Side-chain preferences of a nanobody directed at a DUF6957 domain-containing protein

The surface of the DUF6957 domain-containing protein covered by the binder comprised two helical stretches, part of a strand and the neighbouring loops. It mixed aliphatic and aromatic side chains with charged ones, most of them acidic.

Target sequence: MSDIHEQVAELFRLDGARIPGFNGDEAKAEAEAILSCRGRRYCVVRDWIIVDVDVPADYRVALTEEGLEPFVLYAEDRVLHSGGTWRKRGYVRTTFSTSKPEPHVFRTRDMTFVLMGQGCRKTASLEVVMAIANRRLV

Starting nanobody (VHH): QLQLVESGGGLVQAGGSMRLSCAASRNVYGYSIGWHRQAPGKQRELVAKINVFGIDYADSVKGRFTISRDNTKNTVYLQMNSLKVEDTAVYYCAAEDFMEGREYWGQGTQVTVSS

Co-folded model of the target and the binder:
């Protein structure tokens, strides 16, 4: 894709319609994370973007076989983290989710995220998401 | 649980050609997959890799080696032409999962170039 840099830049713009997330303070958000994580690790984030990843059909089949769904989460403000230092980098880039998006909750294999405040929902190609994961454009 | 199986290695005379294959146990679309080699007494080096963004070659093999991918067979090929004695090494297939951050390695296949 000749304009992969532009597509990544467009993905991270805080534009478009905002959608609601968890309504409450950090203490309430952590309580929600503890309840939602089902004994796994949890994280609370702000300034989040749920990305619907447009994947080829054969890739979608492979995701399903691994118990994954074609969604990723990006967030610029990591508020809390259950298993480590609270201040590490301060942003989030996830792998694929294990479920379809839920109200104010996003799940990966290792982590449950509570999504504080308003965020965005966007669509991106698999190529863009892979470029971000490969650290080519971030 | 991606598994990689190399084939195609062996003995070849300098100036000759050889094709290596790396069969993957499943779809490799989301991987960076390619070949590394290790000559006796040397460190392992990248030879060639292919992913959705393109192809990279080591300078020492540019113009002589070609990597390609057949997604319908989950297989990556390394066509090696104009082989030199210094190409003698164990060649390893390796894959990196961009999204999950895991590396997978084959067992290696010997390529020996005689003069």
């Amino acid at each position: 894709m000749s304009d992969i840099h532009e597509q990544v830049a467009e993905l991270f713009r805080l534009d478009g319609a905002r959608i609601p997330g968890f309504n409450g303070d950090e203490a309430k958000a952590e309580a929600e994370a503890i309840l939602s994580c089902r004994g796994r690790r949890y994280c609370v984030v702000r300034d989040w973007i749920i990305v619907d990843v447009d994947v080829p059909a054969d890739y979608r089949v492979a995701l399903t076989e691994e118990g994954l769904e074609p969604f990723v989460l990006y967030a610029e403000d990591r508020v809390l983290h259950s298993g480590g230092t609270w201040r590490k980098r301060g942003y989030v880039r996830t792998t694929f989710s294990t479920s379809k998006p839920e109200p104010h909750v996003f799940r990966t294999r290792d982590m449950t995220f509570v999504l504080m405040g308003q965020g965005c929902r966007k669509t991106a190609s698999l190529e863009v998401v892979m470029a971000i994961a490969n650290r080519r454009l971030v | 649980q991606l598994q990689l199986v190399e084939s195609g290695g062996g003995l070849v005379q300098a100036g000759g050609s050889m094709r290596l294959s790396c069969a993957a146990s499943r779809n490799v679309y989301g991987y960076s997959i390619g070949w590394h080699r290790q000559a006796p007494g040397k460190q392992r080096e990248l030879v060639a890799k292919i992913n959705v963004f393109g192809i990279d070659y080591a300078d020492s093999v540019k113009g002589r080696f070609t990597i390609s991918r057949d997604n319908t067979k989950n297989t990556v090929y390394l066509q090696m032409n104009s082989l030199k004695v210094e190409d003698t090494a164990v060649y390893y297939c390796a894959a990196e999962d961009f999204m999950e951050g895991r590396e997978y390695w084959g067992q290696g296949t010997q390529v020996t170039v005689s003069s």

Residues were numbered sequentially along each chain, not by an antibody scheme. Every structure and binding outcome described here came from computation, and none from experiment. Each mutant was compared with the baseline, the best design up to that point. The first baseline was the starting nanobody, which could not be placed reliably on the target.

1. The swap M99->Y altered CDR3, where the methionine had no assignable contacts. Against the target, the tyrosine form was predicted to perform worse than the baseline and was dropped. Its placement was also uncertain, so contacts offered no explanation.

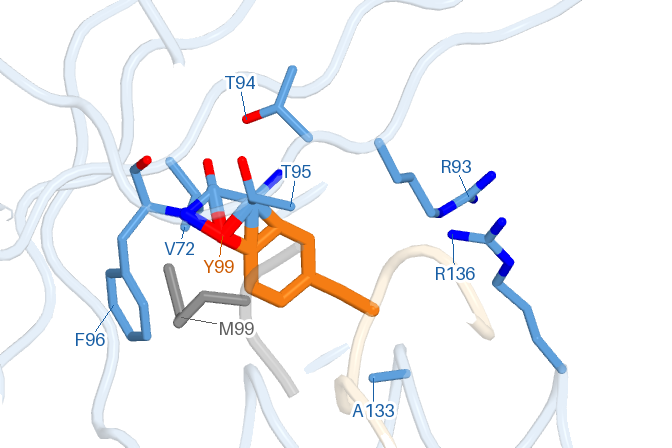
M99->Y near target R93, T95 and F96, with the old binder laid onto the new pose, the old side chain gray, the new one orange and target residues blue. These views use one predicted model apiece and draw its polar contacts as dashes; the text follows the consensus of the predictions, so the two can differ.

2. R26->L + F53->E + M99->Y changed a residue in each CDR, none with an established partner. Upon these swaps, the complex was predicted to form less readily, and they were discarded. No dependable pose emerged, and their separate effects remained unknown.

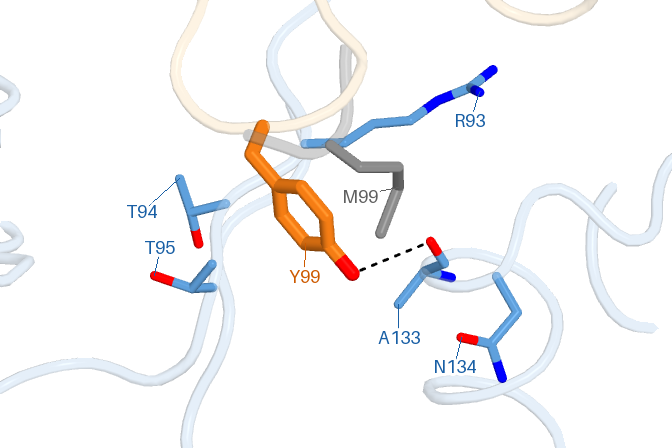
M99->Y near target R93, T95 and N134, with the old binder laid onto the new pose.

3. I55->T + F98->L replaced residues in CDR2 and CDR3 whose contacts were likewise undefined. Predicted binding was better, and this mutant became the baseline. The binder now had a credible pose, with L98 resting against target M130 and N134 and forming a backbone hydrogen bond to N134. T55 made no consistent contact. Leucine may have fitted this helix better than a rigid ring, although neither swap was tested alone.

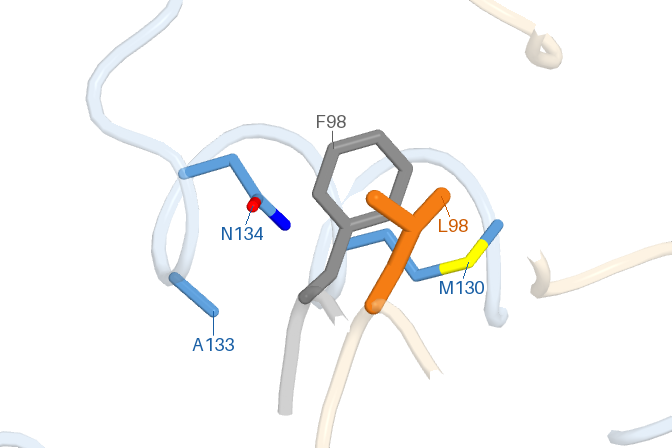
F98->L beside target M130, A133 and N134.

4. The binder was changed by R102->K, at a CDR3 arginine that formed a salt bridge with target E66. No net effect on binding was predicted, and arginine stayed. Lysine preserved the bridge, suggesting that either positive side chain could serve.

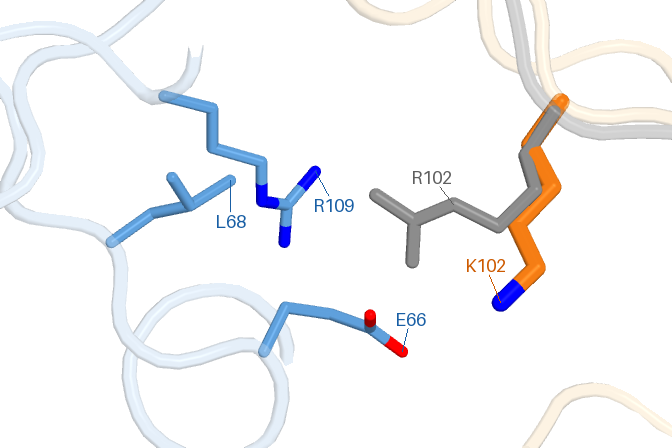
R102->K beside target E66, L68 and R109.

5. Y29->V + R102->P replaced a CDR1 tyrosine lying against target P56, L126 and M130, together with the arginine paired with target E66. This sequence was predicted to bind far more loosely and was rejected. It no longer had a reliable pose. Reduced packing, loss of the charge or proline's restriction of the backbone could each have contributed.

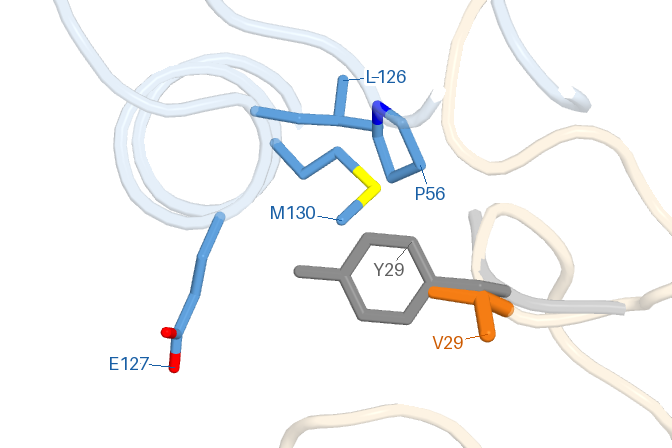
Y29->V near target P56, L126 and M130, with the mutant laid onto the earlier pose.

6. Y29->I + V52->Y changed the same tyrosine and a CDR2 valine that touched target E127. This form performed better in the prediction and became the baseline. In a shifted pose, I29 met target D58 and Y59, while Y52 lay against P56, D58, Y59 and L126 and hydrogen-bonded to D58. The new ring plausibly took over surface that binder Y29 had covered, though the swaps were not separated here.

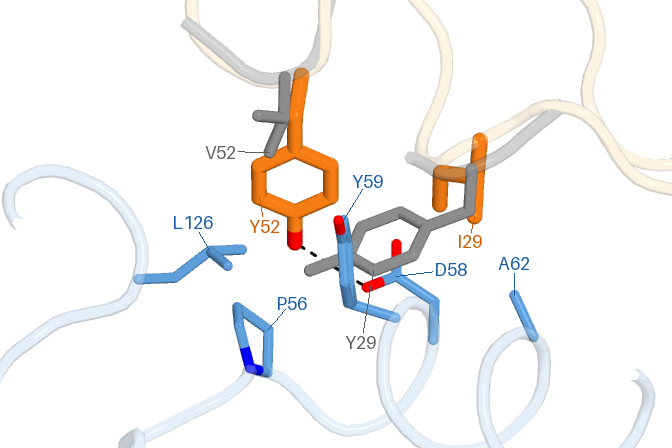
Y29->I + V52->Y near target P56, D58, Y59 and L126, with the old binder laid onto the new pose.

7. N27->Y enlarged a CDR1 residue that only grazed target A62, E65 and E66. The complex was predicted to form much less readily, so asparagine was retained. The pose moved, with Y27 occupying target P56, D58 and Y59, while binder I29 lost its contact with D58 and binder Y52 lost P56 and its hydrogen bond. The added tyrosine appeared to compete for a patch already well occupied.

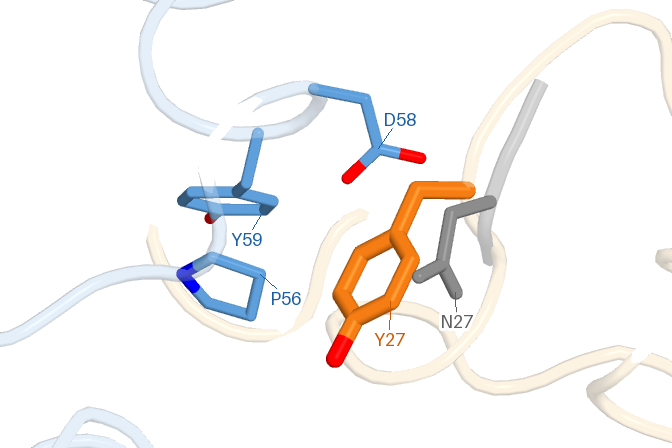
N27->Y near target P56, D58 and Y59, with the old binder laid onto the new pose.

8. G30->L added a side chain in CDR1, where glycine scarcely reached target Y59. The computed comparison favored the mutant, which became the baseline. L30 nestled against target Y59, A62, L63 and E66, probably filling vacant space and shielding a largely nonpolar helix face from water.

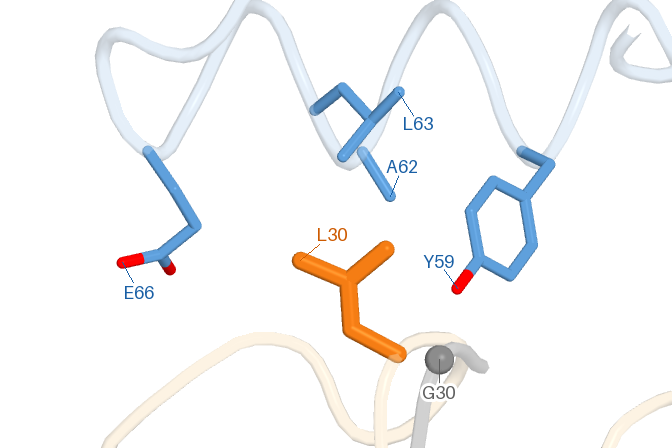
G30->L beside target Y59, A62, L63 and E66.

9. N27->F + F53->K replaced an asparagine that touched target A62 and hydrogen-bonded to E65, and a CDR2 phenylalanine lying on target L126, E127 and M130. No net change in binding was predicted, and neither swap was kept. F27 contacted target A62 and E65, and K53 formed a salt bridge with E127, but binder Y52 lost its hold on P56 and D58. Gains and losses may have cancelled, and a ring at position 27 was evidently tolerable in this setting.

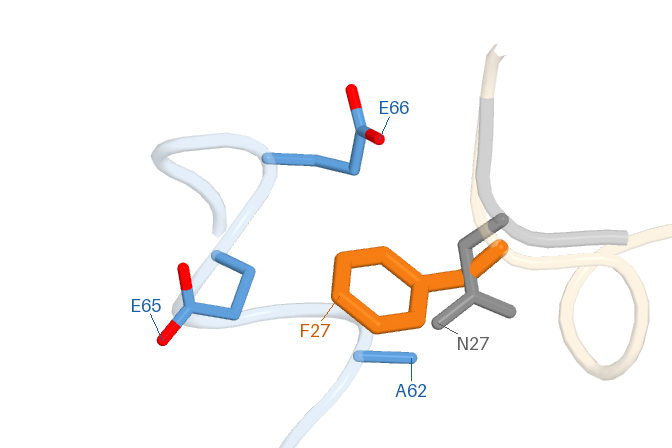
N27->F beside target A62, E65 and E66.

10. Y52->W + F53->V altered the CDR2 rings that together spanned target P56, D58, Y59, L126, E127 and M130. The sequence was predicted to bind about as tightly, leaving the baseline in place. W52 lay on target L126 and M130, and V53 on E127. Tryptophan's broad surface may have compensated for the smaller neighbour and the missing hydrogen bond to target D58.

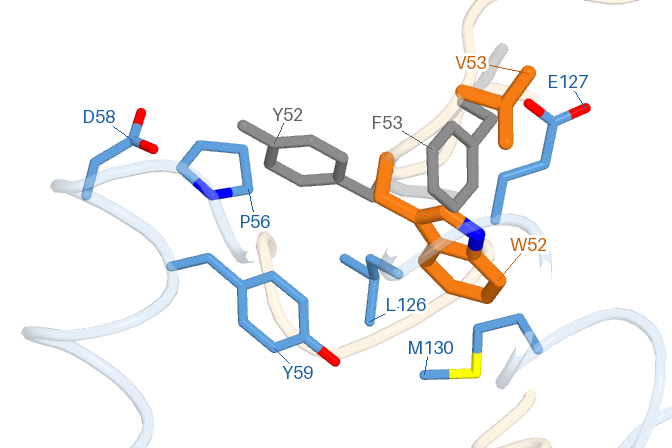
Y52->W + F53->V beside target D58, L126, E127 and M130.

11. L30->M replaced the leucine seated on target Y59, A62, L63 and E66. The methionine form was predicted to perform on a par with the baseline and was not adopted. It still reached Y59, A62 and L63, suggesting that another nonpolar chain of similar size could do the same job.

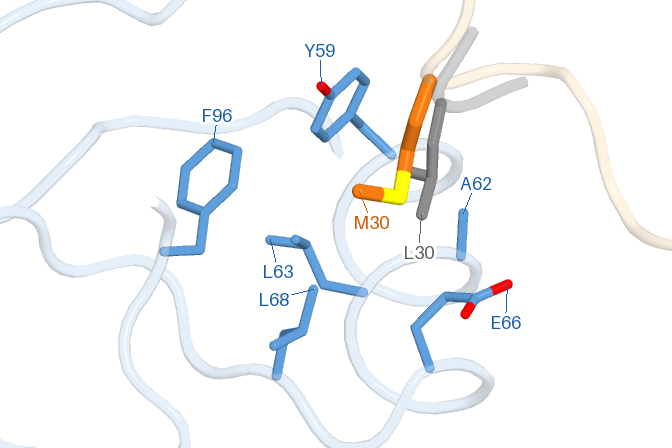
L30->M beside target Y59, A62, L63 and E66.

12. L30->Q + Y52->S + L98->D affected all three CDRs, at residues touching the target around L63, P56 and M130, respectively. Complex formation was predicted to be far less favorable, and the mutant was set aside. No trustworthy pose remained. Exchanging so much hydrophobic surface for polar groups probably removed the incentive to bury these loops, but no single swap could be blamed.

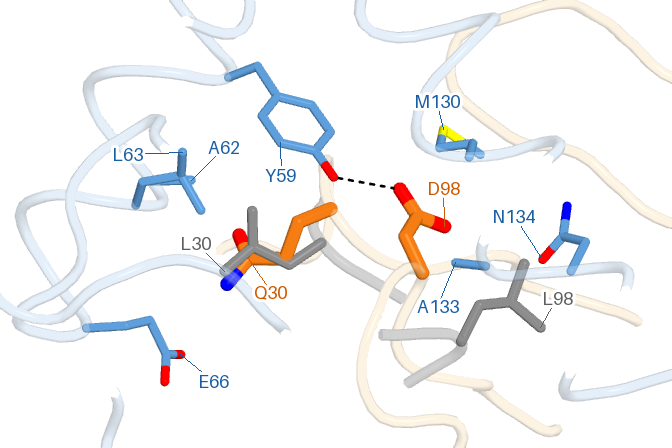
L30->Q + L98->D with target Y59, L63, M130 and N134.

13. I29->L + E96->R + M99->H changed an isoleucine touching target D58 and A62, a CDR3 glutamate without a steady partner, and a methionine on target T95, F96, V129 and M130. Modelled binding was better, and all three swaps entered the baseline. As the pose shifted, L29 added target Y59, while H99 hydrogen-bonded to Y74 and lay among Y74, R93, T94, I132 and A133. R96 made no lasting contact. Histidine's polar ring may have suited this mixed site, but its share of the gain was not isolated.

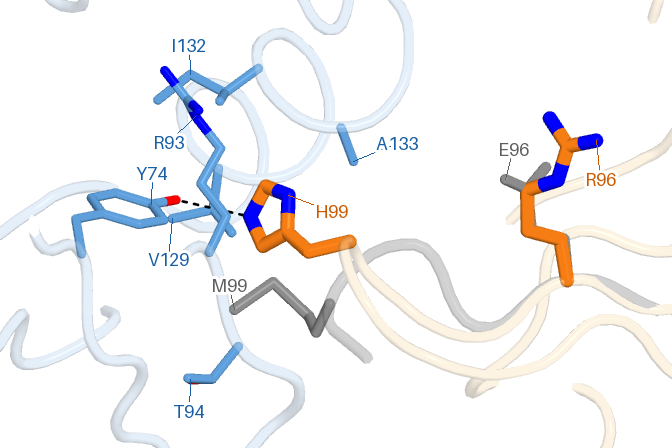
M99->H + E96->R with target Y74, R93, T94 and I132, with the old binder laid onto the new pose.

14. L30->R + L98->P + H99->M replaced the leucine on the target's Y59 helix, the leucine on target F96 and V129, and the histidine bonded to target Y74. Predicted binding was essentially unaltered, and the baseline stood. In a rearranged pose, R30 touched target Y59 and formed a salt bridge with E66, P98 met M130, and M99 regained methionine's earlier contacts. Arginine's long stem and charged tip may have substituted for leucine's packing.

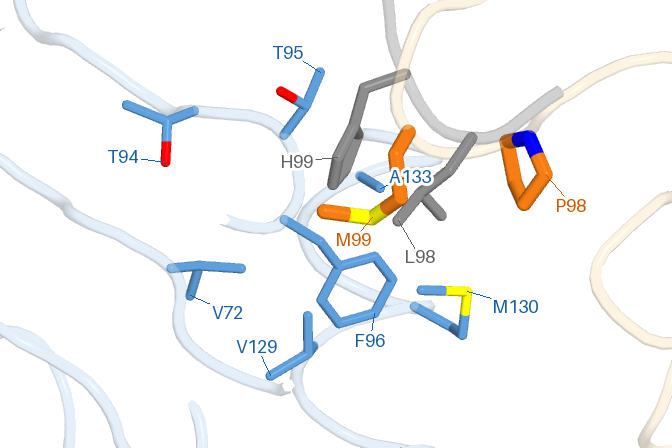
H99->M + L98->P near target T95, F96, V129 and M130, with the old binder laid onto the new pose.

15. Y52->V restored the starting residue where tyrosine covered target P56, D58, Y59 and L126. This sequence was predicted to bind much more loosely, so tyrosine stayed. Valine reached only Y59, the pose shifted, and binder N27 lost its hydrogen bonds to target E65 and E66. The single swap suggested that a large ring was needed to span the patch and steady the neighbouring loop.

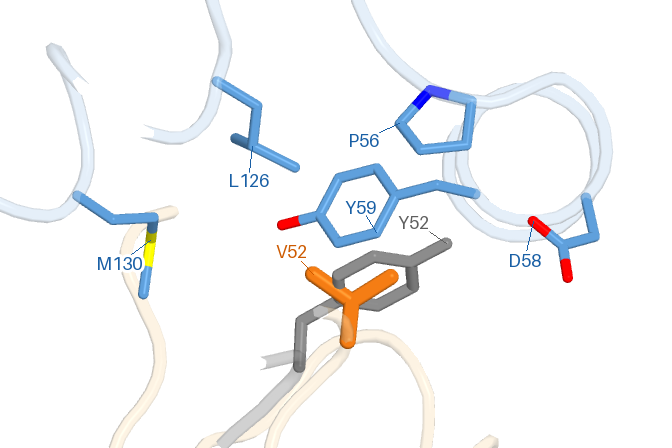
Y52->V beside target P56, D58, Y59 and L126.

16. D97->L removed a charge from a CDR3 residue adjoining target T95. The leucine form matched the baseline in predicted performance and was not carried forward. L97 contacted target F96 and made a backbone hydrogen bond to T95, but binder H99 lost its bond to Y74, a trade that seemed roughly even.

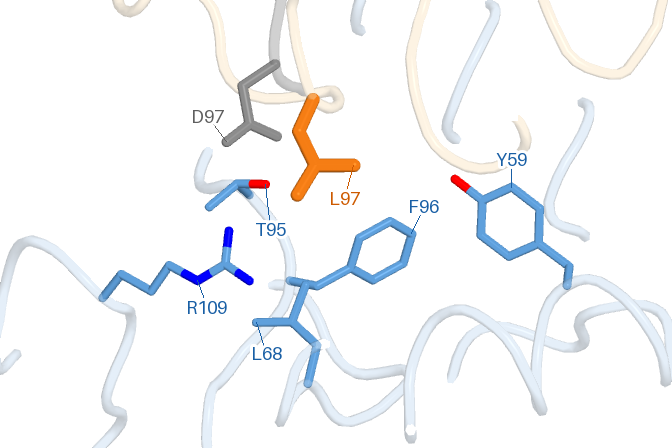
D97->L beside target T95, F96 and R109.

17. Y52->V + D97->E + H99->M changed the tyrosine bonded to target D58, the aspartate beside target T95 and the histidine bonded to target Y74. The complex was expected to form less readily, and the swaps were dropped. In an altered pose, V52 touched only target Y59 and L126, E97 had no stable partner, and M99 lay around F96 and M130. Loss of the tyrosine was the likeliest cause, though the contacts did not clearly explain why the penalty was milder than for Y52->V alone.

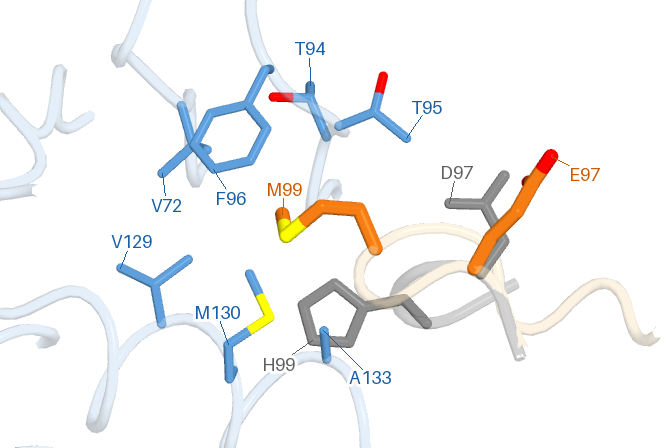
H99->M + D97->E near target T95, F96 and M130, with the old binder laid onto the new pose.

18. L30->G + H99->M reverted the leucine on target Y59, A62, L63 and E66 and the histidine beside target Y74. Computed binding was far worse, and the baseline was kept. The binder moved, G30 merely brushed Y59, and M99 again settled near target F96 and M130. Because leucine had helped on its own in mutant 8 and methionine had been tolerated in mutant 14, the emptied position 30 probably accounted for much of the loss.

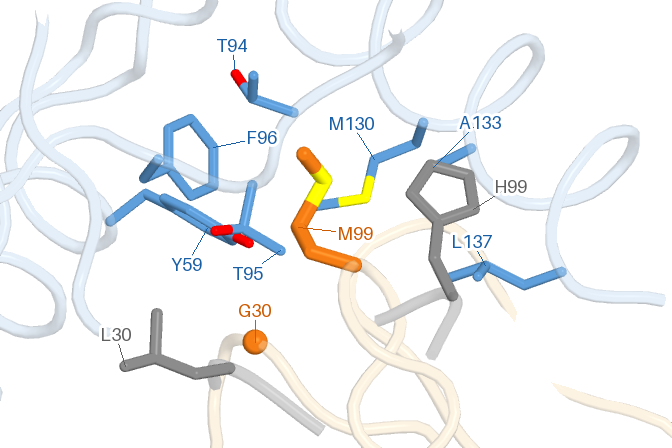
H99->M + L30->G near target Y59, F96 and M130, with the old binder laid onto the new pose.

The best design overall was mutant 13, which differed from the start by Y29->L + G30->L + V52->Y + I55->T + E96->R + F98->L + M99->H. It had a confidently modelled interface and was predicted to bind far better than the starting nanobody.

Final sequence: QLQLVESGGGLVQAGGSMRLSCAASRNVLLYSIGWHRQAPGKQRELVAKINYFGTDYADSVKGRFTISRDNTKNTVYLQMNSLKVEDTAVYYCAARDLHEGREYWGQGTQVTVSS

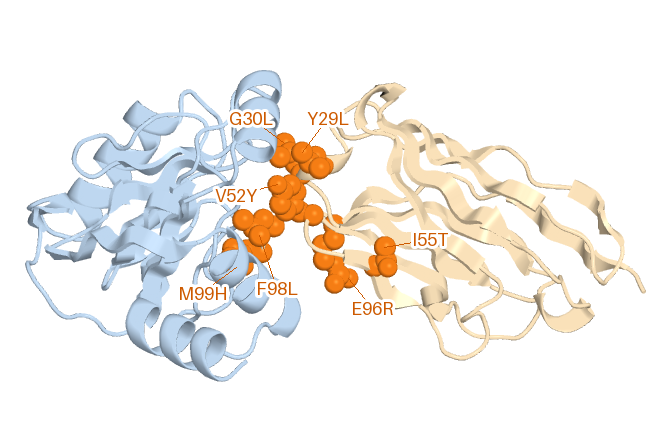
The whole final complex, with the target pale blue, the binder pale orange and side chains that differ from the start as orange spheres.

The predictions most clearly favored substantial side chains at binder positions 30 and 52. Position 30 called for a chain long enough to lie along the target helix bearing Y59, A62 and L63: leucine or methionine served, as did arginine alongside other swaps. Position 52 called for a large aromatic ring, with tyrosine bridging target P56, D58, Y59 and L126. Tryptophan was tolerated in combination, and the hydrogen bond to D58 appeared less important than bulk.

Support for the remaining positions came mostly from modelled contacts and combined swaps. The favored arrangement placed an aliphatic residue at binder position 29 against target D58 and Y59, binder N27 in hydrogen bonds with E65 and E66, and binder F53 over L126, E127 and M130. In CDR3, nonpolar L98 covered target F96 and V129, H99 bonded to Y74, E100 paired with the backbone of R93, and positively charged R102 met D110.

The predictions argued against glycine at binder position 30, valine at 52 and tyrosine at 27. They also disfavored making positions 30, 52 and 98 polar all at once, and pairing valine at 29 with proline at 102. Added contacts were of little predicted value when they dislodged those that the neighbouring residues already made.